Fitting a small helical binder to an ArsR-family regulator

Greasy side chains favor greasy neighbors, while polar groups give up their water most readily when offered a hydrogen bond in return. A binder has to satisfy both on this target, a putative ArsR-family transcriptional regulator from Planctomycetota, whose surface mixes hydrophobic helix faces with histidines, charged residues and exposed backbone.

The target sequence is: MTSKLDPKVRARCESRAQVIKALAHPSRLVIVEELGRAGEKCVCELADLLGLDMSTTSRHLSQMKEAGILQDEKRGQMTFYRLRAPCILQFLDCIDGVIQQGLESRLKLLR

The starting design, a 64-residue minibinder, is: SDDEIEEQIELIELFIEALEDSQDEFQEEWRTADDFNPEEYEQIDDEFDEMISQLKEALAALQS

A model of the two together, with the target as the first chain:
């Protein structure tokens, strides 16, 4: 069935799924939120924020860059990361809104 | 609207599935890791559990 979709529609859906999969990790969501707040951070700053070692953090950043979420810039011996498309923050706001709407509905039922 | 609620349900279902797949991969990586840190593992695994639980509760509320 999916093979009969318009190729452009299929490519867009596959790209959306790839981005969603790349974000579906608590550490990665923190990275996105912090880069949205600060503009950019180096690997060591993000590792300190997450409480993770450098290799784990670097792997997250590399996979998020590969998925098109982040971009990097090498400055001397340091690599800095920033959001490639700040609109990703709107996706997170949407998720947060759904969670809050569900909580409000449950509170109404409990009253 | 009903269309907006249905789209929210589909988005949340997709994200929950992605989180569960990521958690399974995370657990497998740590089960086979040479340099295991149990505090780091427990912290991240708990964060997965909490996020998945919150989303499942929100999903149940939208579907009731």
């Amino acid at each position: 069935m999916t093979s009969k979709l318009d190729p452009k529609v299929r490519a867009r859906c596959e790209s959306r799924a790839q981005v969603i999969k790349a974000l579906a990790h608590p550490s990665r969501l923190v990275i996105v939120e912090e880069l949205g707040r600060a503009g950019e951070k180096c690997v060591c700053e993000l590792a300190d924020l997450l409480g993770l070692d450098m290799s784990t953090t670097s792997r997250h950043l590399s996979q998020m860059k590969e998925a098109g979420i982040l971009q990097d810039e090498k400055r001397g011996q340091m690599t800095f990361y920033r959001l490639r498309a700040p609109c990703i923050l709107q996706f997170l706001d949407c998720i947060d809104g759904v969670i809050q709407q569900g909580l409000e509905s449950r509170l109404k039922l409990l009253r | 609207s009903d269309d907006e609620i249905e789209e929210q349900i589909e988005l949340i279902e997709l994200f929950i599935e992605a989180l569960e797949d990521s958690q399974d991969e995370f657990q497998e990586e740590w089960r086979t890791a040479d340099d295991f840190n149990p505090e780091e593992y427990e912290q991240i695994d708990d964060e997965f559990d909490e996020m998945i639980s919150q989303l499942k509760e929100a999903l149940a509320a939208l579907q009731s």

Nothing here has been tested at the bench: all structures and outcomes are computed, and any effect on binding is a prediction.

The binder starts with two helices against the target. Its Phe15 sits among the target's Leu23, Ala24, Leu29, Phe91 and Ile95, while its Phe48 and Met51 rest on the target's Pro26. Each round mutates the running best, initially this starting design.

What does I44E do in the binder's second helix?

Result: It scores above the starting design and becomes the running best. Isoleucine only leaned on the target's Leu52. Glutamate keeps that contact and hydrogen-bonds to the target's His25, Ser27 and His60, while the binder's Glu40 gains a bond to the backbone of the target's Asp53. The likely lesson is that this cluster of polar groups suits a carboxylate better than a hydrocarbon.

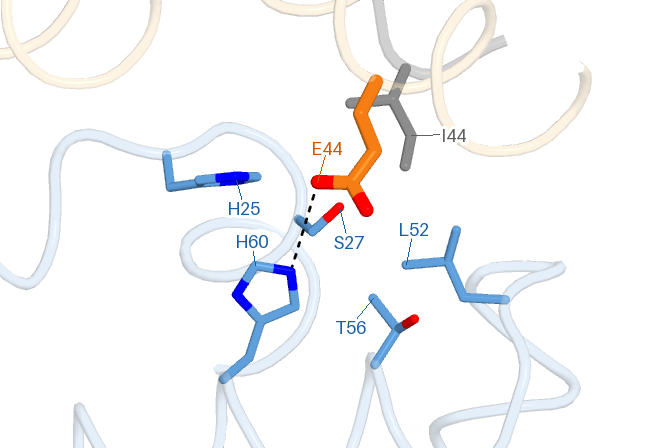
I44E, with the old side chain in gray, the new one in orange, and the target's His25, Ser27, Leu52, Thr56 and His60 in blue. Here and below, any dashes link polar atoms that lie close in one sampled model; some don't hold up in repeat predictions, and the text doesn't count them.

How does A18M/S22L/F48Y fare?

Result: It scores far below the running best, and the model cannot place it reliably. The binder's Ala18 only grazed the target, Ser22 bonded to the backbone of the target's Ala24, and Phe48 lay against the target's His25 and Pro26. Leucine's side chain cannot make serine's bond, but any of the three mutations could be responsible.

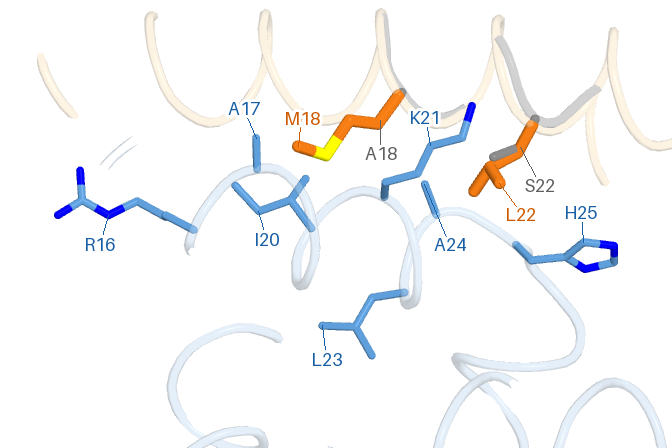
A18M and S22L laid onto the earlier design's pose, near target Ile20, Lys21, Ala24 and His25.

What about Q8L/E57H, one mutation in each helix?

Result: The variant scores about level with the running best and is not kept. Leucine touches the target's Val98 just as glutamine did. Histidine stays against the target's Arg106 but gives up glutamate's salt bridge. Either these changes matter little or their effects cancel.

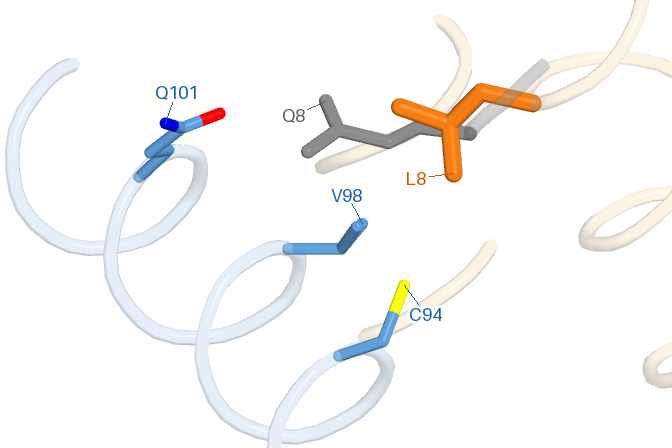
Q8L beside target Cys94, Val98 and Gln101.

What happens when F15Y/L55S adds two hydroxyl groups?

Result: This pair scores below the running best. Tyrosine touches the target's Ile20, Ile95 and Ile99, losing phenylalanine's contacts with Leu23, Ala24, Leu29 and Phe91. Serine hardly reaches the target's Ile99, which leucine covered. Both mutations put polar groups on a greasy surface, a plausible cost, and the binder's Glu40 and Gln43 lose hydrogen bonds too.

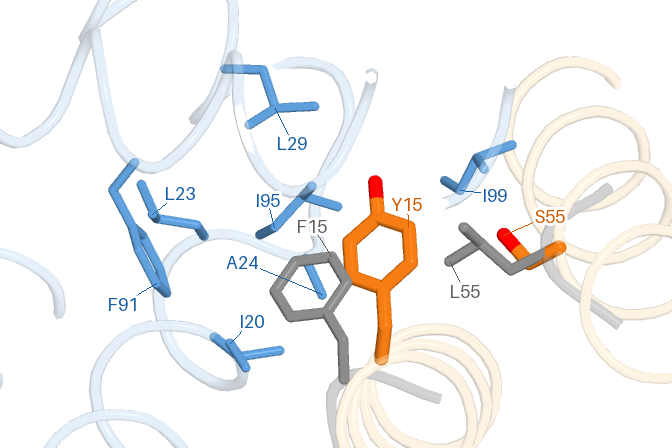
F15Y and L55S with target Ile20, Leu23, Ala24, Leu29, Phe91, Ile95 and Ile99.

Where does S22Q/F48N/Q54L land?

Result: It scores below the running best, with no dependable binding pose. The mutations replace the serine bonded to the target's Ala24, the ring on its His25 and Pro26, and a glutamine against its Ile99. Asparagine may be a poor cover for proline's nonpolar ring, though this round cannot isolate that.

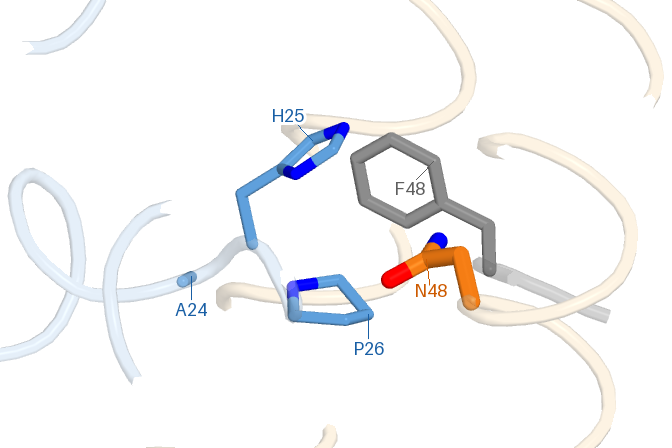
F48N beside target Ala24, His25 and Pro26.

How does the interface respond to F15E/E44R/E47Q?

Result: The design scores far below the running best, and its placement is uncertain. In the earlier pose, Glu15 would carry a charge into the target's hydrophobic patch, and Arg44 would reverse the charge facing the target's His25, Ser27 and His60. Either looks costly. Gln47 is a milder change beside the target's Pro26.

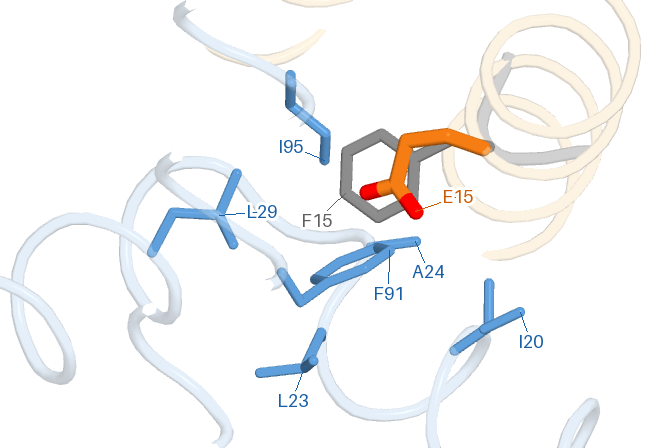
F15E laid onto the earlier design's pose, among target Ile20, Leu23, Ala24, Leu29, Phe91 and Ile95.

And A18K/E47I/A58F?

Result: These three score far below the running best, without a trustworthy pose. The binder's Ala18 lay near the target's Ile20, Lys21 and Ala24, its Glu47 on Pro26, and its Ala58 on Val98 and Ile99. Lysine might be repelled by the target's Lys21, and phenylalanine might not fit where a methyl group sat, but both are conjectures.

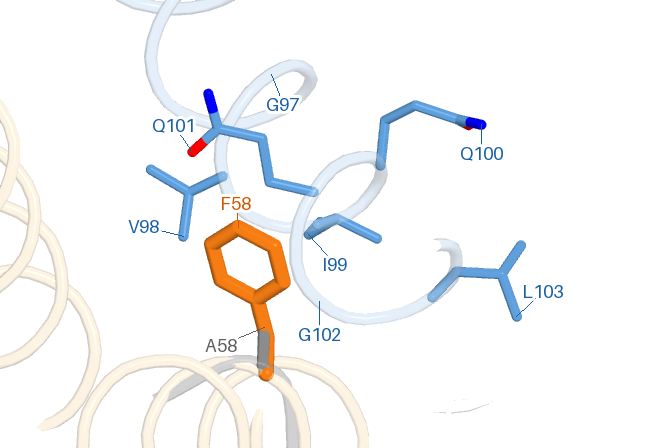
A58F laid onto the earlier design's pose, beside target Gly97 through Leu103.

What do the three tryptophans of Q8W/E44W/L55W bring?

Result: They score below the running best, and no clear docking emerges. Bulky rings replace the side chains on the target's Val98 and Ile99, and the carboxylate that bonded to its His25, Ser27 and His60 is gone. Crowding and lost bonds could both contribute.

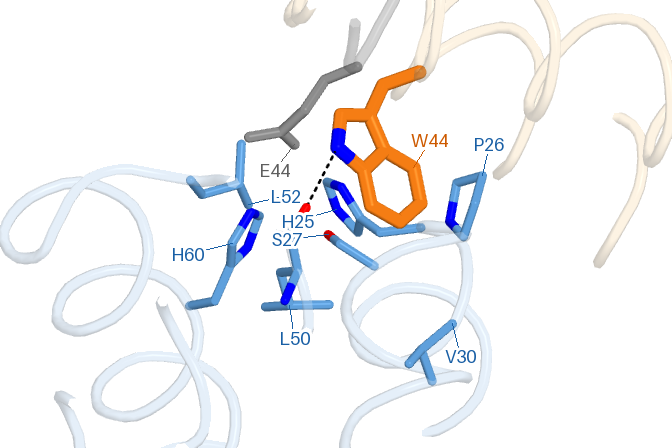
E44W with target His25, Pro26, Ser27, Leu52 and His60.

What comes of I5R/E40D?

Result: The pair scores above the running best and is carried forward. Binder position 5 has no lasting target contact before or after. Asp40 keeps glutamate's bonds to the target's Thr56 and Asp53 backbone, and now nestles against Thr56, though it remains near Asp53's negative charge. The binder's Asn37 also gains a bond to that aspartate. The shorter acid may fit this loop better, but a contribution from Arg5 cannot be excluded.

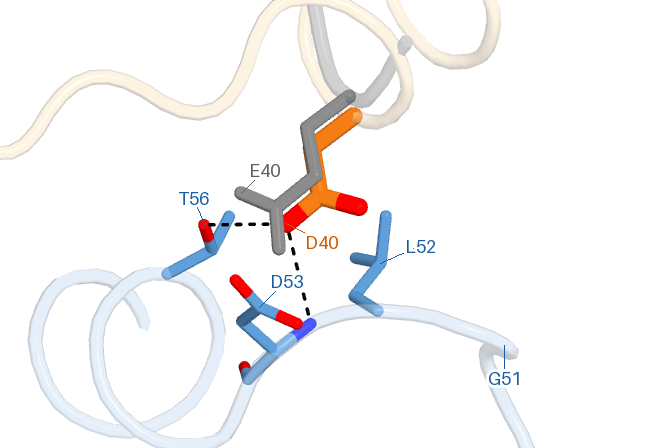
E40D beside target Gly51, Leu52, Asp53 and Thr56.

How does L14A/F26D/A61G, with three smaller side chains, compare?

Result: It scores above the running best and takes its place. Phenylalanine only brushed the target's His25, whereas Asp26 hydrogen-bonds to it, perhaps the source of the gain. Ala14 gives up a faint contact with the target's Ile20, and Gly61 loosens the contact with its Gly102. The binder's Trp30, Ala58 and Leu62 gain contacts while its Phe15 loses one, so credit belongs to the set.

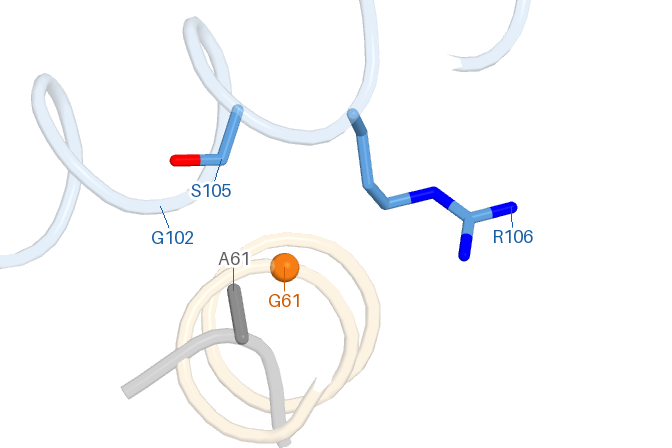
A61G near target Gly102, Ser105 and Arg106.

What is the effect of L11F/D40L/Q54F?

Result: The variant scores far below the running best. Phe11 settles on the target's Phe91 and Ile95, and Phe54 on its Ile99 and Leu103, where the old side chains made only light contact. Leu40, however, loses the bonds to the target's Thr56 and Asp53 backbone, and the bond from the binder's Asn37 disappears. The extra packing apparently does not make up for the lost polar network.

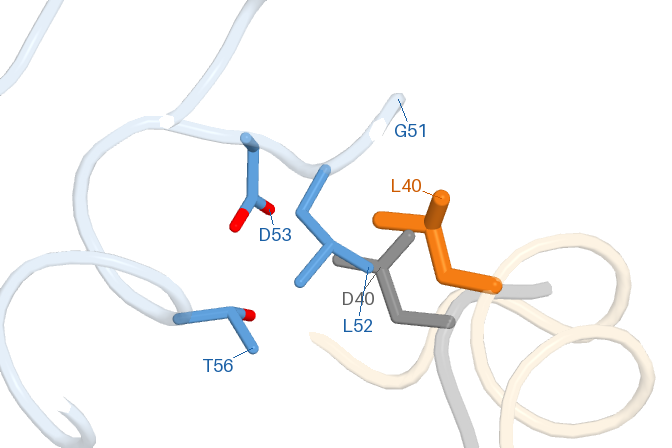
D40L with target Gly51, Leu52, Asp53 and Thr56.

Does E25R/E29D/E47V change the picture?

Result: It scores below the running best. The binder's Glu25 formed a salt bridge with the target's Lys21, and arginine puts a like charge there instead, the likeliest cost. Asp29 loses only a glancing contact with the target's Gln63, and Val47 touches its Pro26 as glutamate did.

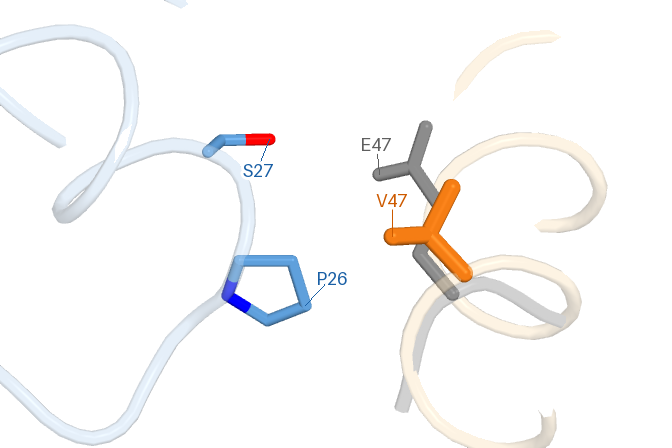
E47V beside target Pro26 and Ser27.

How does L19W/F48Y/A60E turn out?

Result: It scores far below the running best. Trp19 spreads from the target's Ala24 onto His25, Pro26 and Leu29, Tyr48 bonds to that histidine, and Glu60 forms a salt bridge with the target's Arg106. Yet the binder's Met51 loses the target's Pro26 and Leu29, and its Phe15 loses Ala24. The tryptophan may be displacing side chains that already fit well.

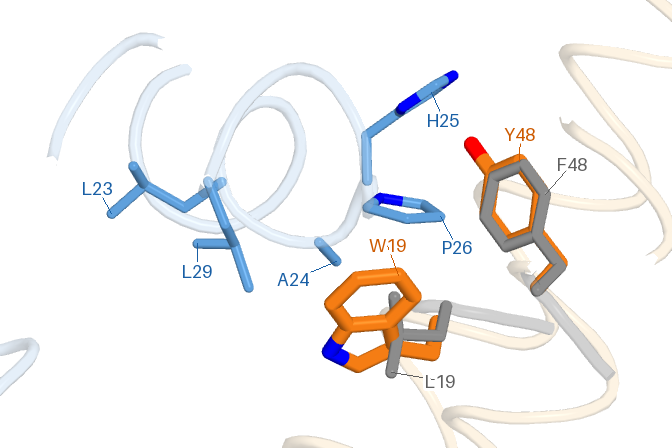
L19W and F48Y with target Leu23, Ala24, His25, Pro26 and Leu29.

What about S22Y/S64L?

Result: This design scores far below the running best. Tyr22 reaches the target's His25 and bonds to its Arg28, but serine's bond to the Ala24 backbone is lost, as is the bond from the binder's Asp26 to His25. At the binder's tip, Leu64 drops serine's contact with the target's Leu109. Those losses seem to outweigh new contacts from the binder's Trp30 and Asp35.

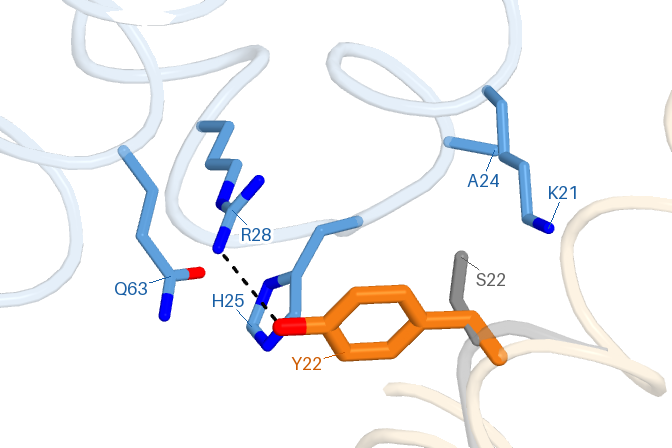
S22Y among target Lys21, Ala24, His25, Arg28 and Gln63.

What does S22N/D35K/F48L do?

Result: It scores above the running best and replaces it. Asn22 keeps the bond to the target's Ala24 backbone and adds one to the backbone of Lys21. Leu48 covers the target's His25 and Pro26 with less bulk than phenylalanine. Lys35 gives up a salt bridge with the target's Arg59. Asparagine's compact amide is a plausible reason for the gain, since the longer glutamine appeared in a losing variant, but neither was tested alone.

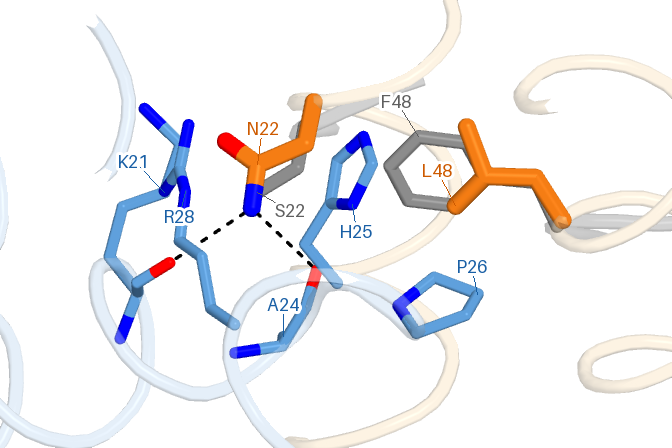
S22N and F48L with target Lys21, Ala24, His25, Pro26 and Arg28.

Where does E44Y/L48F/A60Y leave the design?

Result: It scores far below the running best, and the model finds no convincing pose. Tyr44 removes the carboxylate bonded to the target's Ser27 and His60, and Tyr60 adds bulk near its Arg106. Phe48 was present in earlier well-placed designs, so suspicion falls more on the tyrosines.

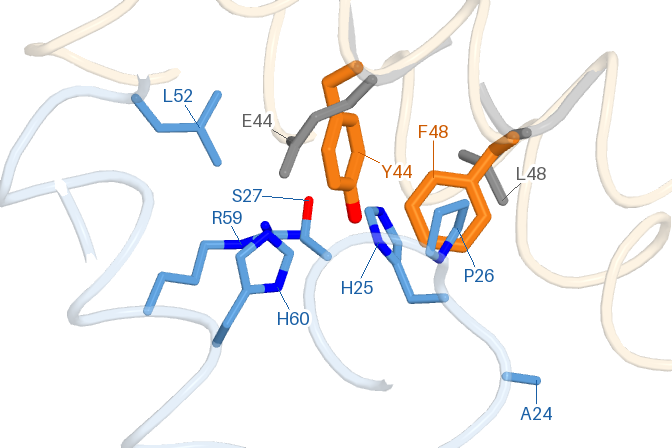
E44Y and L48F laid onto the earlier design's pose, near target His25, Pro26, Ser27, Leu52 and His60.

The overall best design carries I5R/L14A/S22N/F26D/D35K/E40D/I44E/F48L/A61G. It scores far above the start, and its interface is predicted with confidence.

Its sequence is: SDDEREEQIELIEAFIEALEDNQDEDQEEWRTADKFNPEDYEQEDDELDEMISQLKEALAGLQS

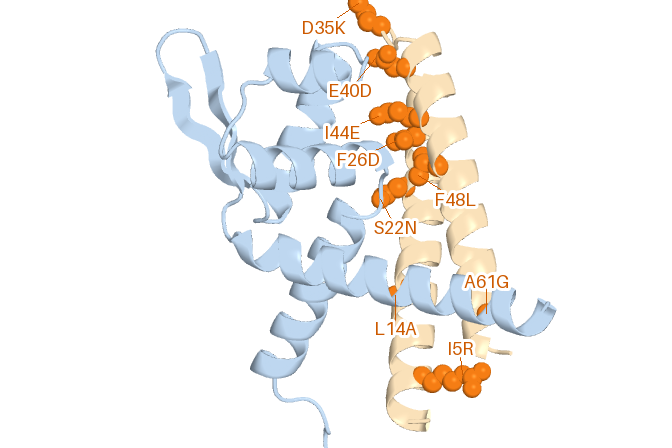
The final complex, with the target in pale blue, the binder in pale orange, and side chains that differ from the start as orange spheres.

The predictions favor a binder with a hydrophobic core and well-matched polar groups beside it. In the core, they favor the binder's Phe15 among the target's Ile20, Leu23, Ala24, Leu29 and Ile95, its Leu48 and Met51 on Pro26, and its Leu55 and small Ala58 on Ile99.

Among the polar positions, the best evidence is for glutamate at binder position 44, facing the target's His25, Ser27 and His60, the only gain isolated by a single mutation. Support from grouped mutations points to Asp40 at the target's Asp53 and Thr56, Asp26 at its His25, Asn22 on the backbone of its Lys21 and Ala24, and Glu25 opposite the lysine's charge.

The predictions disfavor variants that put polar groups in the core, replace the acids at binder positions 25, 40 or 44 with basic or greasy side chains, or add large rings at 19, 22 or 58. More contact is not enough here: the favored designs add hydrogen bonds while leaving the core largely intact.